An antibody Fv against a DUF4242 domain-containing protein

We start with an antibody Fv whose CDR-H3 lies along a strand of its target, a DUF4242 domain-containing protein from Actinomycetota. Every structure and binding effect here is a prediction, and nothing has been measured.

The target sequence: MDLYVIFRRSGWGSQAELAAADARSNAEADKRNDTVRKIRSYLLEEPDGRLGTLCLYQATGPEALLEHAEAADLPCDEAVRISAIDIHRPDPELSAI

The starting Fv: VH: QVQLVQSGAEVKKPGSSVKVSCKASGGSISNAVVSWVRQAPGQGLEWMGWIIASWGKTNYAQKFQGRVIITADESSNTAYMELNSLKSEDTAVYYCAKSPDIQTGDYVRFDEFYLDIWGQGTMVTVSS VL: DIVLTQTPLSLPVSLGDQASISCRSSQSLLYSKGKNYLHWYLQKPGQSPKLLIYKASNRASGVPDRFSGSGSGTDFTLKISRVEAEDLGVYFCSQSTLPKPVTFGAGTKLELK

Structure prediction before any mutation:
């Protein structure tokens, strides 16, 4: 599997919508663990007042990312395959979604 | 300049099959969405399905499920649409059309899906 | 499937008129990044359809600036500021978002009075 970053900008109007989407996302990823695996997600508070996410996934390819997004009813605008990682520090403690 | 050139007109009998080809030049079909769209005489546009060749993925309109097969041969840069169990109401012009590339290197843009380049169309007439 | 309703179905005009064509979607086409995945095609008599406007408001290459698209969510409009003879034909709105089915409006025939 390769590592991907997925941008889902301004996808949700409320934290309740995002929480429901996150639950669907987890359930659908668990069903297809051989093609996609969620690594982490960051919540974005967008300038338009909406919520978005930046997500890191392992996937067998972009088609698997799209299949997961369709099954979970998620926005899927773009994905980028990550070629290298440079880790400097752990994330700060923030609220879970 | 990408161009799509389709195979020639066909006359078919009810119950038979047709396979239309769509050859691209000036660019590859591998990383684009190739759609098939038909138009019956005097009617609007009807989407039949699409293929993304490099992903090995197809999607078919529910109306055509079980009758349509869309394939691609990346080595010949050609997409195909086969429609089985033909009826008189399948008489139409069949178009292939392609999106911009949705994948370039490591970058994938799922929002580049619109029908940018169209083939010239292939008339298929189904009559007894 | 998402249903697109075009109005009017026929639009008689004189050359030089302004023209306006409406497309209404059964579901919002406003997706992430504030983009509307609604497109417009023109089919001239005896020709293949050609892309005119993509993502609601972007003119395709070579499309004159007398064509403009607007709208968001469920309501979209194509405007022609001064109709020319080469603009006559059938206009289709369409929606497409991977991996969902593509749909088209029924078409609007722009024709001379």
């Amino acid at each position: 599997m390769d590592l991907y970053v997925i941008f889902r900008r301004s996808g949700w109007g409320s934290q309740a919508e995002l929480a429901a989407a996150d639950a669907r996302s987890n359930a659908e990823a668990d069903k297809r663990n051989d093609t996609v695996r969620k690594i982490r997600s960051y919540l974005l508070e967008e300038p338009d007042g909406r919520l978005g996410t930046l997500c890191l996934y392992q996937a067998t390819g972009p088609e698997a990312l799209l299949e997961h997004a369709e099954a979970a009813d998620l926005p899927c605008d773009e994905a980028v395959r990550i070629s290298a990682i440079d880790i400097h520090r752990p994330d700060p403690e923030l609220s879970a979604i | 300049q990408v161009q799509l050139v389709q195979s020639g007109a066909e006359v078919k009998k009810p119950g038979s099959s047709v396979k239309v080809s769509c050859k691209a030049s000036g660019g590859s079909i591998s990383n684009a969405v190739v759609s098939w769209v038909r138009q019956a005489p005097g009617q609007g546009l009807e989407w039949m399905g699409w293929i993304i060749a490099s992903w090995g993925k197809t999607n078919y309109a529910q109306k055509f499920q079980g009758r349509v097969i869309i394939t691609a041969d990346e080595s010949s840069n050609t997409a195909y649409m086969e429609l089985n169990s033909l009826k008189s109401e399948d008489t139409a012009v069949y178009y292939c059309a392609k999106s911009p590339d949705i994948q370039t290197g490591d970058y994938v843009r799922f929002d580049e899906f619109y029908l940018d380049i169209w083939g010239q169309g292939t008339m298929v007439t189904v009559s007894s | 499937d998402i249903v697109l309703t075009q109005t009017p179905l026929s639009l008689p005009v004189s050359l030089g008129d302004q023209a306006s064509i409406s497309c209404r979607s059964s579901q919002s086409l406003l997706y992430s990044k504030g983009k509307n995945y609604l497109h417009w095609y023109l089919q001239k008599p005896g020709q293949s359809p050609k892309l005119l406007i993509y993502k609601a408001s972007n003119r395709a290459s070579g499309v004159p600036d007398r064509f403009s698209g607007s709208g968001s969510g469920t309501d979209f409009t194509l405007k022609i500021s001064r109709v020319e003879a080469e603009d006559l034909g059938v206009y289709f709105c369409s929606q497409s978002t991977l991996p969902k089915p593509v749909t088209f409006g029924a078409g609007t025939k722009l024709e001379l009075k």

Numbering is sequential along each chain. Heavy-chain Asp106, Val108 and Phe110 make backbone hydrogen bonds with the target's Arg81, Ala79 and Asp77, respectively. From CDR-H2, heavy-chain Trp55 and Lys57 meet the target helix running from Pro62 to Glu70. The light chain touches that helix with CDR-L3, and the target's loop residues Arg9 and Asp77 with CDR-L1. This design is our first lead.

1. We begin in CDR-H3, changing heavy-chain aspartate 106 to tryptophan and tyrosine 107 to phenylalanine. The aspartate forms a salt bridge with target Arg81, and the tyrosine rests on target Val80. The pair is expected to reduce affinity sharply. No reliable binding pose emerges; trading a charge partner for a bulky ring is a plausible cause.

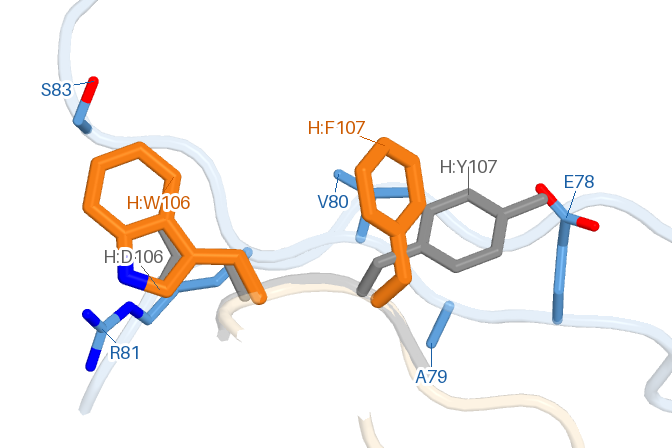
Heavy-chain aspartate 106 to tryptophan and tyrosine 107 to phenylalanine near target Val80 and Arg81, with old side chains gray, new ones orange and target residues blue. These views use one predicted model apiece and draw its polar contacts as dashes; the description keeps to bonds found in a majority of the models.

2. This candidate changes heavy-chain aspartate 106 to glutamate, opposite target Arg81, and light-chain tyrosine 37 to phenylalanine, at a CDR-L1 site without steady contact. We expect reduced affinity. Glutamate keeps the salt bridge and backbone bond, so the contacts do not explain the loss.

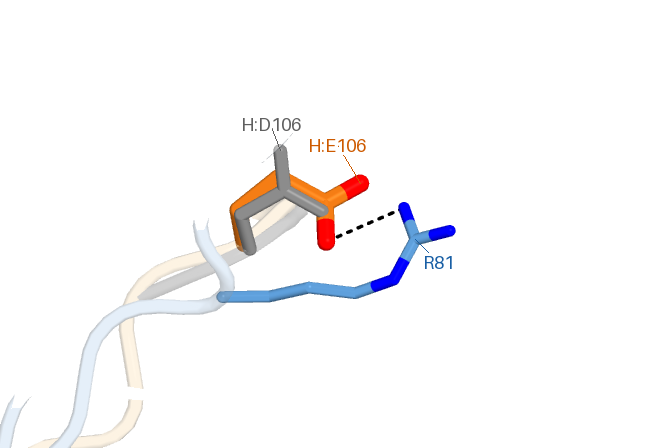
Heavy-chain aspartate 106 to glutamate beside target Arg81.

3. Next come heavy-chain tryptophan 55 to asparagine and aspartate 111 to histidine. The tryptophan covers target Pro62, Glu63 and Leu66, while the aspartate only grazes target Asp77. A large reduction in affinity is expected. The complex cannot be placed with confidence, perhaps because asparagine cannot replace a broad ring against the helix.

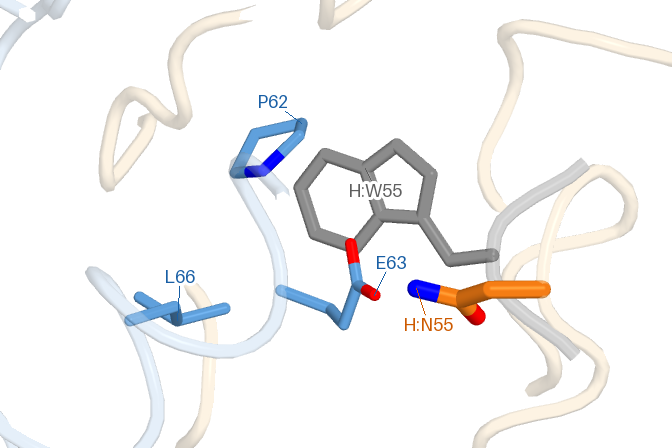
Heavy-chain tryptophan 55 to asparagine, overlaid on the earlier pose, near target Pro62, Glu63 and Leu66.

4. Heavy-chain aspartate 106 to asparagine, facing target Arg81, comes with light-chain lysine 33 to glycine. That lysine lies against target Arg9 and Asp77 and bonds to the Arg9 backbone. Together they are expected to reduce affinity. The backbone bonds survive, but the Arg81 salt bridge and the lysine's packing disappear, and either loss could matter.

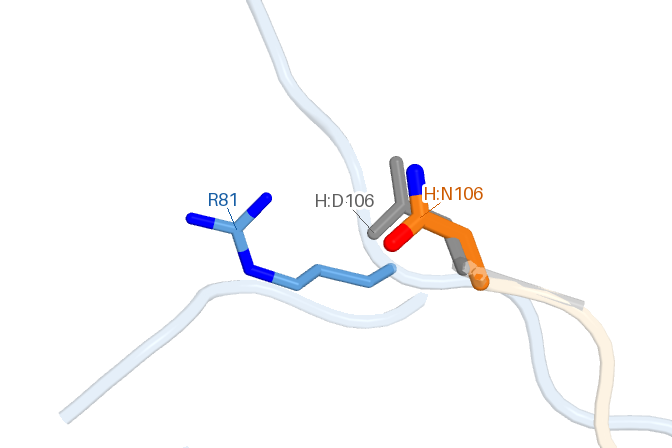
Heavy-chain aspartate 106 to asparagine beside target Arg81.

5. Now consider heavy-chain arginine 109 to leucine and light-chain lysine 33 to asparagine. The arginine brushes target Asp77 and Glu78, and the lysine touches target Arg9 and Asp77. Expected affinity falls steeply, with no dependable pose. Both edits remove positive charge beside an acidic patch, which may be the reason.

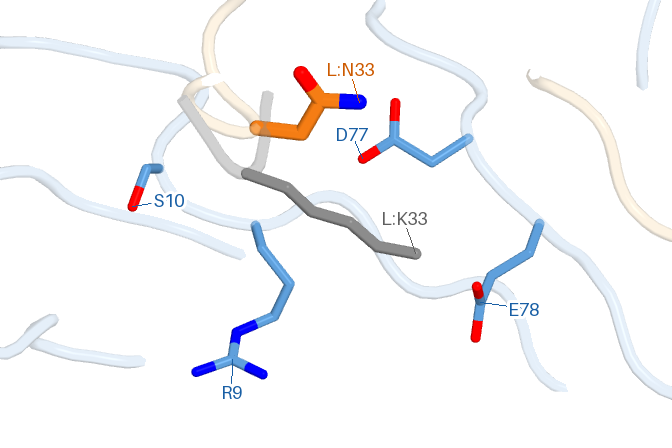
Light-chain lysine 33 to asparagine, overlaid on the earlier pose, near target Arg9, Asp77 and Glu78.

6. Here we have heavy-chain lysine 57 to isoleucine and aspartate 106 to glutamate. The original residues form salt bridges with target Glu67 and Arg81, respectively. This candidate is expected to reduce affinity. Isoleucine gives up its bridge and leans on target Glu63, a possible cost, although the glutamate edit also appeared in the weaker candidate 2.

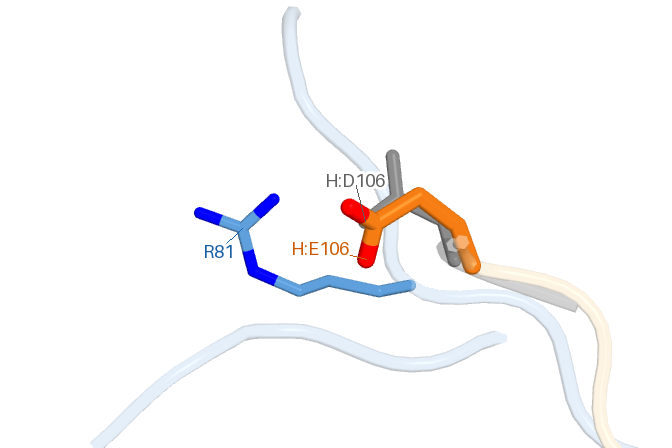
Heavy-chain aspartate 106 to glutamate next to target Arg81.

7. Within CDR-H3, we change heavy-chain valine 108 to isoleucine and phenylalanine 110 to tyrosine. The valine touches target Pro62, and the phenylalanine sits against target Leu66 and Cys76 through Glu78. These edits are expected to enhance affinity, and the candidate becomes the current lead. Isoleucine extends its packing to target Tyr4 and Ala79, while tyrosine reaches Pro62 and hydrogen-bonds to its backbone. Heavy-chain Trp55 lets go of target Leu66, but the small additions probably fill the space between helix and strand better.

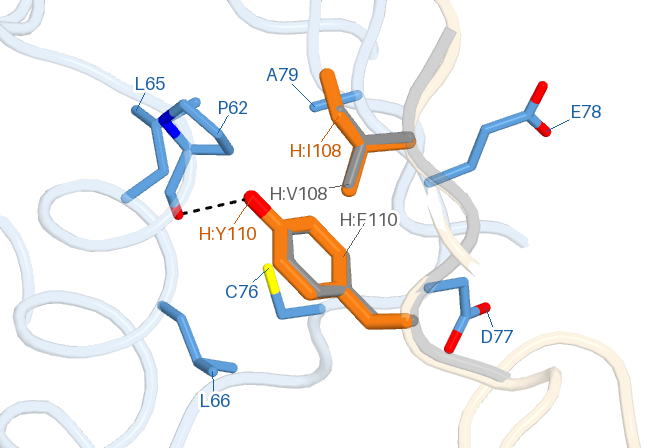
Heavy-chain valine 108 to isoleucine and phenylalanine 110 to tyrosine among target Pro62, Leu66, Asp77 and Ala79.

8. From that lead, we try heavy-chain tyrosine 110 to arginine and light-chain serine 32 to aspartate. The tyrosine spans target Pro62 to the strand; the serine touches target Pro75 and hydrogen-bonds to Asp77. The expectation is greatly reduced affinity, and the pose becomes uncertain. Arginine may suit the partly nonpolar site poorly, and aspartate may repel target Asp77.

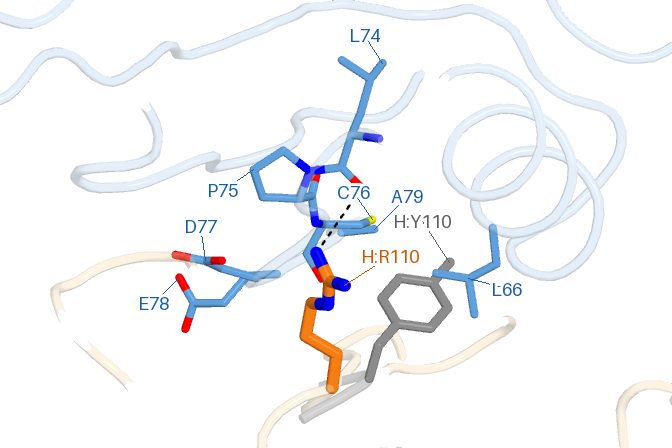
Heavy-chain tyrosine 110 to arginine near target Leu66, Cys76 and Asp77.

9. Take heavy-chain glutamine 103 to phenylalanine with isoleucine 108 to tryptophan. The glutamine scarcely meets target Pro62, whereas the isoleucine packs against target Tyr4, Pro62 and Ala79. Affinity is expected to be much reduced. Phenylalanine finds no steady partner, and tryptophan keeps the isoleucine's contacts. Heavy-chain Tyr110 shifts its packing from target Pro62 to Ala79, which may signal crowding despite new contacts nearby.

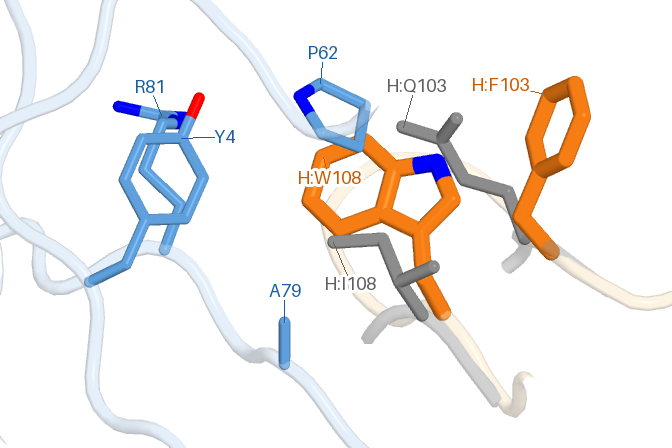
Heavy-chain glutamine 103 to phenylalanine and isoleucine 108 to tryptophan near target Tyr4, Pro62 and Ala79.

10. We turn to light-chain serine 32 to threonine and proline 99 to glutamine. The serine meets target Pro75 and Asp77, and the proline, in CDR-L3, rests on target Leu66 and Glu70. We expect enhanced affinity, so both edits join the current lead. Threonine keeps the Asp77 hydrogen bond and adds packing with target Arg8 and Arg9. Glutamine bonds to the backbone of target Leu74 and Cys76, while heavy-chain Lys57 picks up Leu66. Either edit could help secure the target's loops.

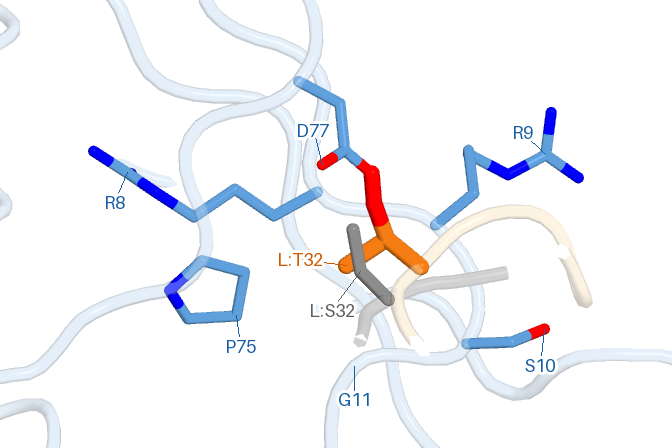
Light-chain serine 32 to threonine near target Arg8, Arg9, Pro75 and Asp77.

11. This candidate combines light-chain tyrosine 37 to phenylalanine and leucine 98 to tyrosine. Tyr37 skims target Asp77, and Leu98 packs against target Leu66. It is expected to reduce affinity substantially. Phe37 has no steady contact, while the new tyrosine bonds to the backbone of target Leu74 and Cys76. However, heavy-chain Tyr110 loses packing on target Pro62, light-chain Thr32 loses Arg9, and light-chain Lys33 loses a salt bridge to Glu78. The larger side chain may displace its neighbors.

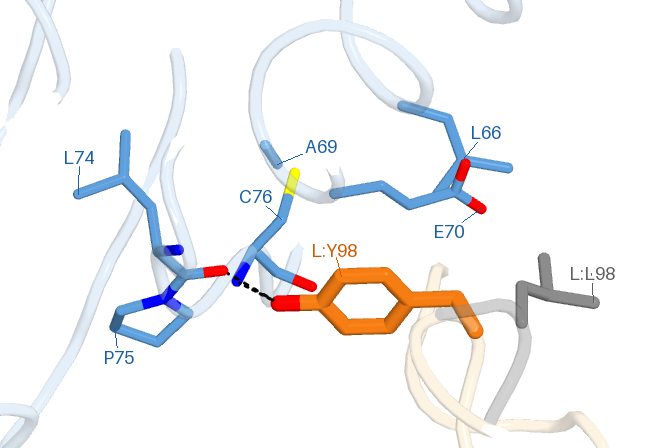
Light-chain leucine 98 to tyrosine near target Leu66, Leu74 and Cys76.

12. Back in the heavy chain, the edits are isoleucine 108 to arginine and tyrosine 110 to phenylalanine. Both original residues touch target Pro62 and bond to the target backbone. A major reduction in affinity is expected, and no trustworthy pose appears. Phenylalanine was compatible with the starting pose, so a charge at the largely nonpolar 108 site is the likelier cause.

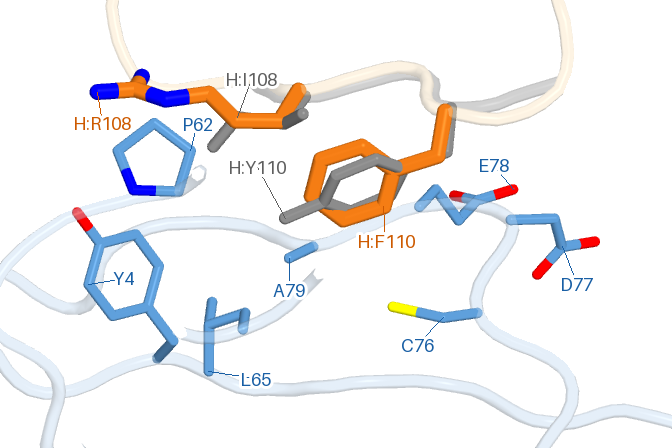
Heavy-chain isoleucine 108 to arginine and tyrosine 110 to phenylalanine near target Tyr4, Pro62, Asp77 and Ala79.

13. Next are heavy-chain serine 54 to alanine and light-chain tyrosine 37 to asparagine. The serine, in CDR-H2, has no steady contact, and the tyrosine just brushes target Asp77. This pair is expected to enhance affinity and is carried forward in the current lead. Neither new residue steadily touches the target, but light-chain Tyr31 now packs against target Pro75 and Cys76 and bonds to the Cys76 backbone. Removing the ring at 37 may let CDR-L1 settle closer, though the edits are not separated.

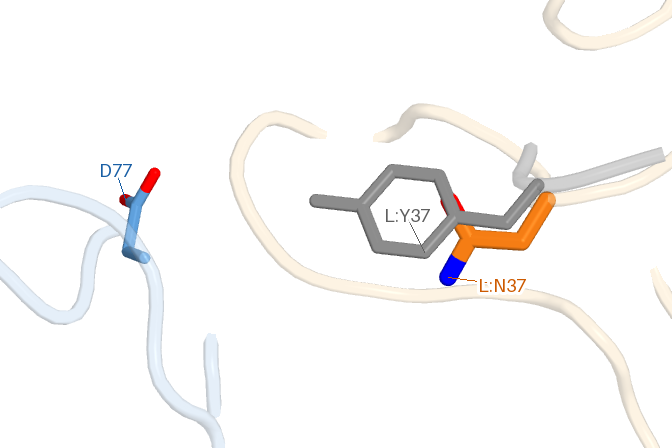
Light-chain tyrosine 37 to asparagine near target Asp77.

14. We now change heavy-chain aspartate 106 to serine, opposite target Arg81, and light-chain threonine 32 to isoleucine, where the hydroxyl bonds to target Asp77. Reduced affinity is the expected result. The packing remains, but the salt bridge and the hydroxyl's bond vanish, suggesting that shape alone is not enough.

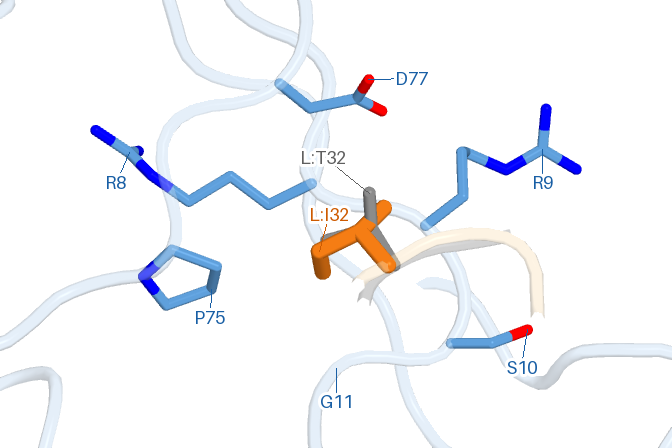
Light-chain threonine 32 to isoleucine near target Arg8, Arg9, Pro75 and Asp77.

15. Consider heavy-chain tyrosine 110 to asparagine with light-chain tyrosine 31 to arginine. The former bridges the target's helix and strand, and the latter lies on target Pro75 and Cys76. These edits are expected to reduce affinity severely. The pose is no longer well defined, plausibly because both aromatic packing surfaces are gone.

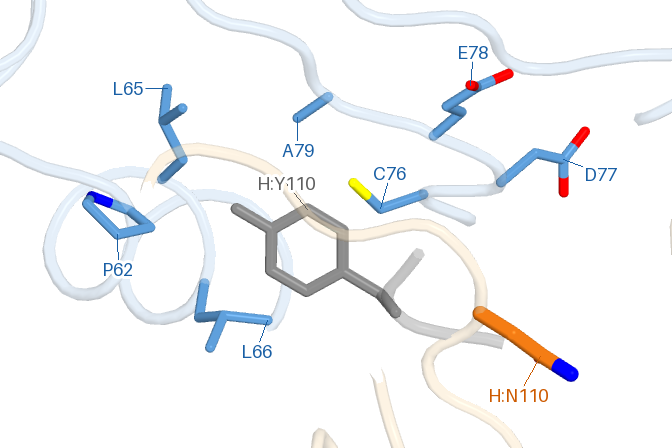
Heavy-chain tyrosine 110 to asparagine near target Pro62, Leu66 and Cys76.

16. Heavy-chain tyrosine 110 to valine accompanies light-chain leucine 98 to isoleucine. Both original residues touch target Leu66, and the tyrosine also reaches Pro62 and the strand. We expect a large reduction in affinity. Isoleucine keeps Leu66 and adds target Cys76, but valine retains only Cys76 packing and the Asp77 backbone bond. It is probably too short for the gap, and heavy-chain Asp111 also comes near the like-charged target Glu78.

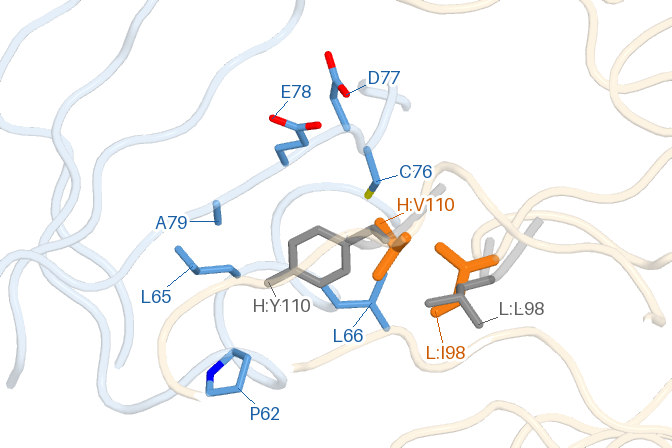
Heavy-chain tyrosine 110 to valine and light-chain leucine 98 to isoleucine near target Pro62, Leu66 and Cys76.

17. Here the edits are heavy-chain aspartate 106 to lysine, facing target Arg81, and light-chain leucine 98 to threonine, against target Leu66. They are expected to reduce affinity. Threonine still touches Leu66, and lysine hydrogen-bonds to target Ser83 but puts positive charge beside Arg81. That repulsion may outweigh the gains, including a new salt bridge from heavy-chain Arg109 to target Glu78.

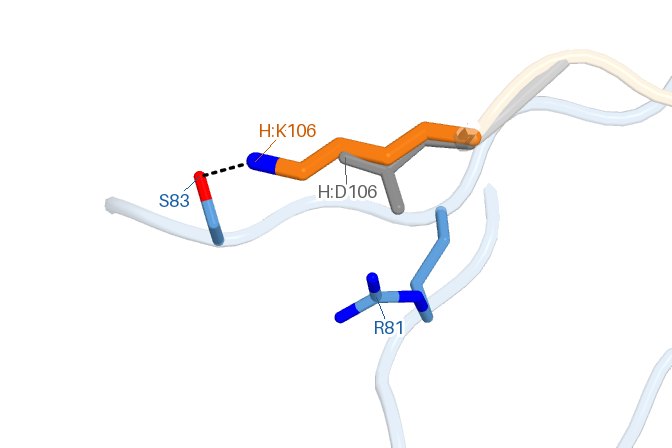
Heavy-chain aspartate 106 to lysine near target Arg81 and Ser83.

The best design overall is candidate 13, which also carries the edits of candidates 7 and 10. Its interface is confidently modelled, and its expected affinity is far above that of the start.

The final Fv: VH: QVQLVQSGAEVKKPGSSVKVSCKASGGSISNAVVSWVRQAPGQGLEWMGWIIAAWGKTNYAQKFQGRVIITADESSNTAYMELNSLKSEDTAVYYCAKSPDIQTGDYIRYDEFYLDIWGQGTMVTVSS VL: DIVLTQTPLSLPVSLGDQASISCRSSQSLLYTKGKNNLHWYLQKPGQSPKLLIYKASNRASGVPDRFSGSGSGTDFTLKISRVEAEDLGVYFCSQSTLQKPVTFGAGTKLELK

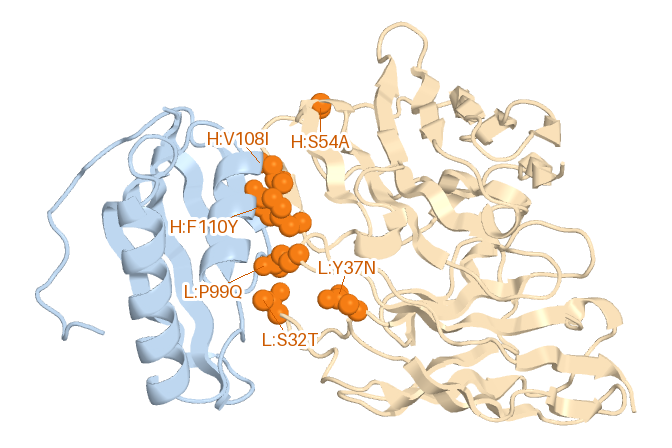
The final complex, with the target pale blue, the binder pale orange and side chains that differ from the start shown as orange spheres.

So what does this target want? Edits always came in pairs, so each preference is an inference. The predictions favor a CDR-H3 bonded to the backbone of target Asp77, Ala79 and Arg81. Along it, they favor aspartate at heavy-chain 106 against Arg81, a medium-sized branched hydrophobe at 108, and tyrosine at 110 reaching the backbone of target Pro62. Heavy-chain Trp55 and Lys57 supply a ring and a positive charge for the helix.

On the light chain, they favor Tyr31 against target Pro75 and Cys76, a small hydroxyl-bearing Thr32 and a positive Lys33 beside target Asp77, Leu98 on target Leu66, and Gln99 bonding to the backbone of target Leu74. Light-chain Asn37 and heavy-chain Ala54 may help indirectly.

The predictions argue against replacing heavy-chain Asp106, even with glutamate, against shrinking or charging heavy-chain 110, and against arginine at heavy-chain 108. They also disfavor large rings at heavy-chain 108 or light-chain 98, and removing positive charge near target Asp77 and Glu78.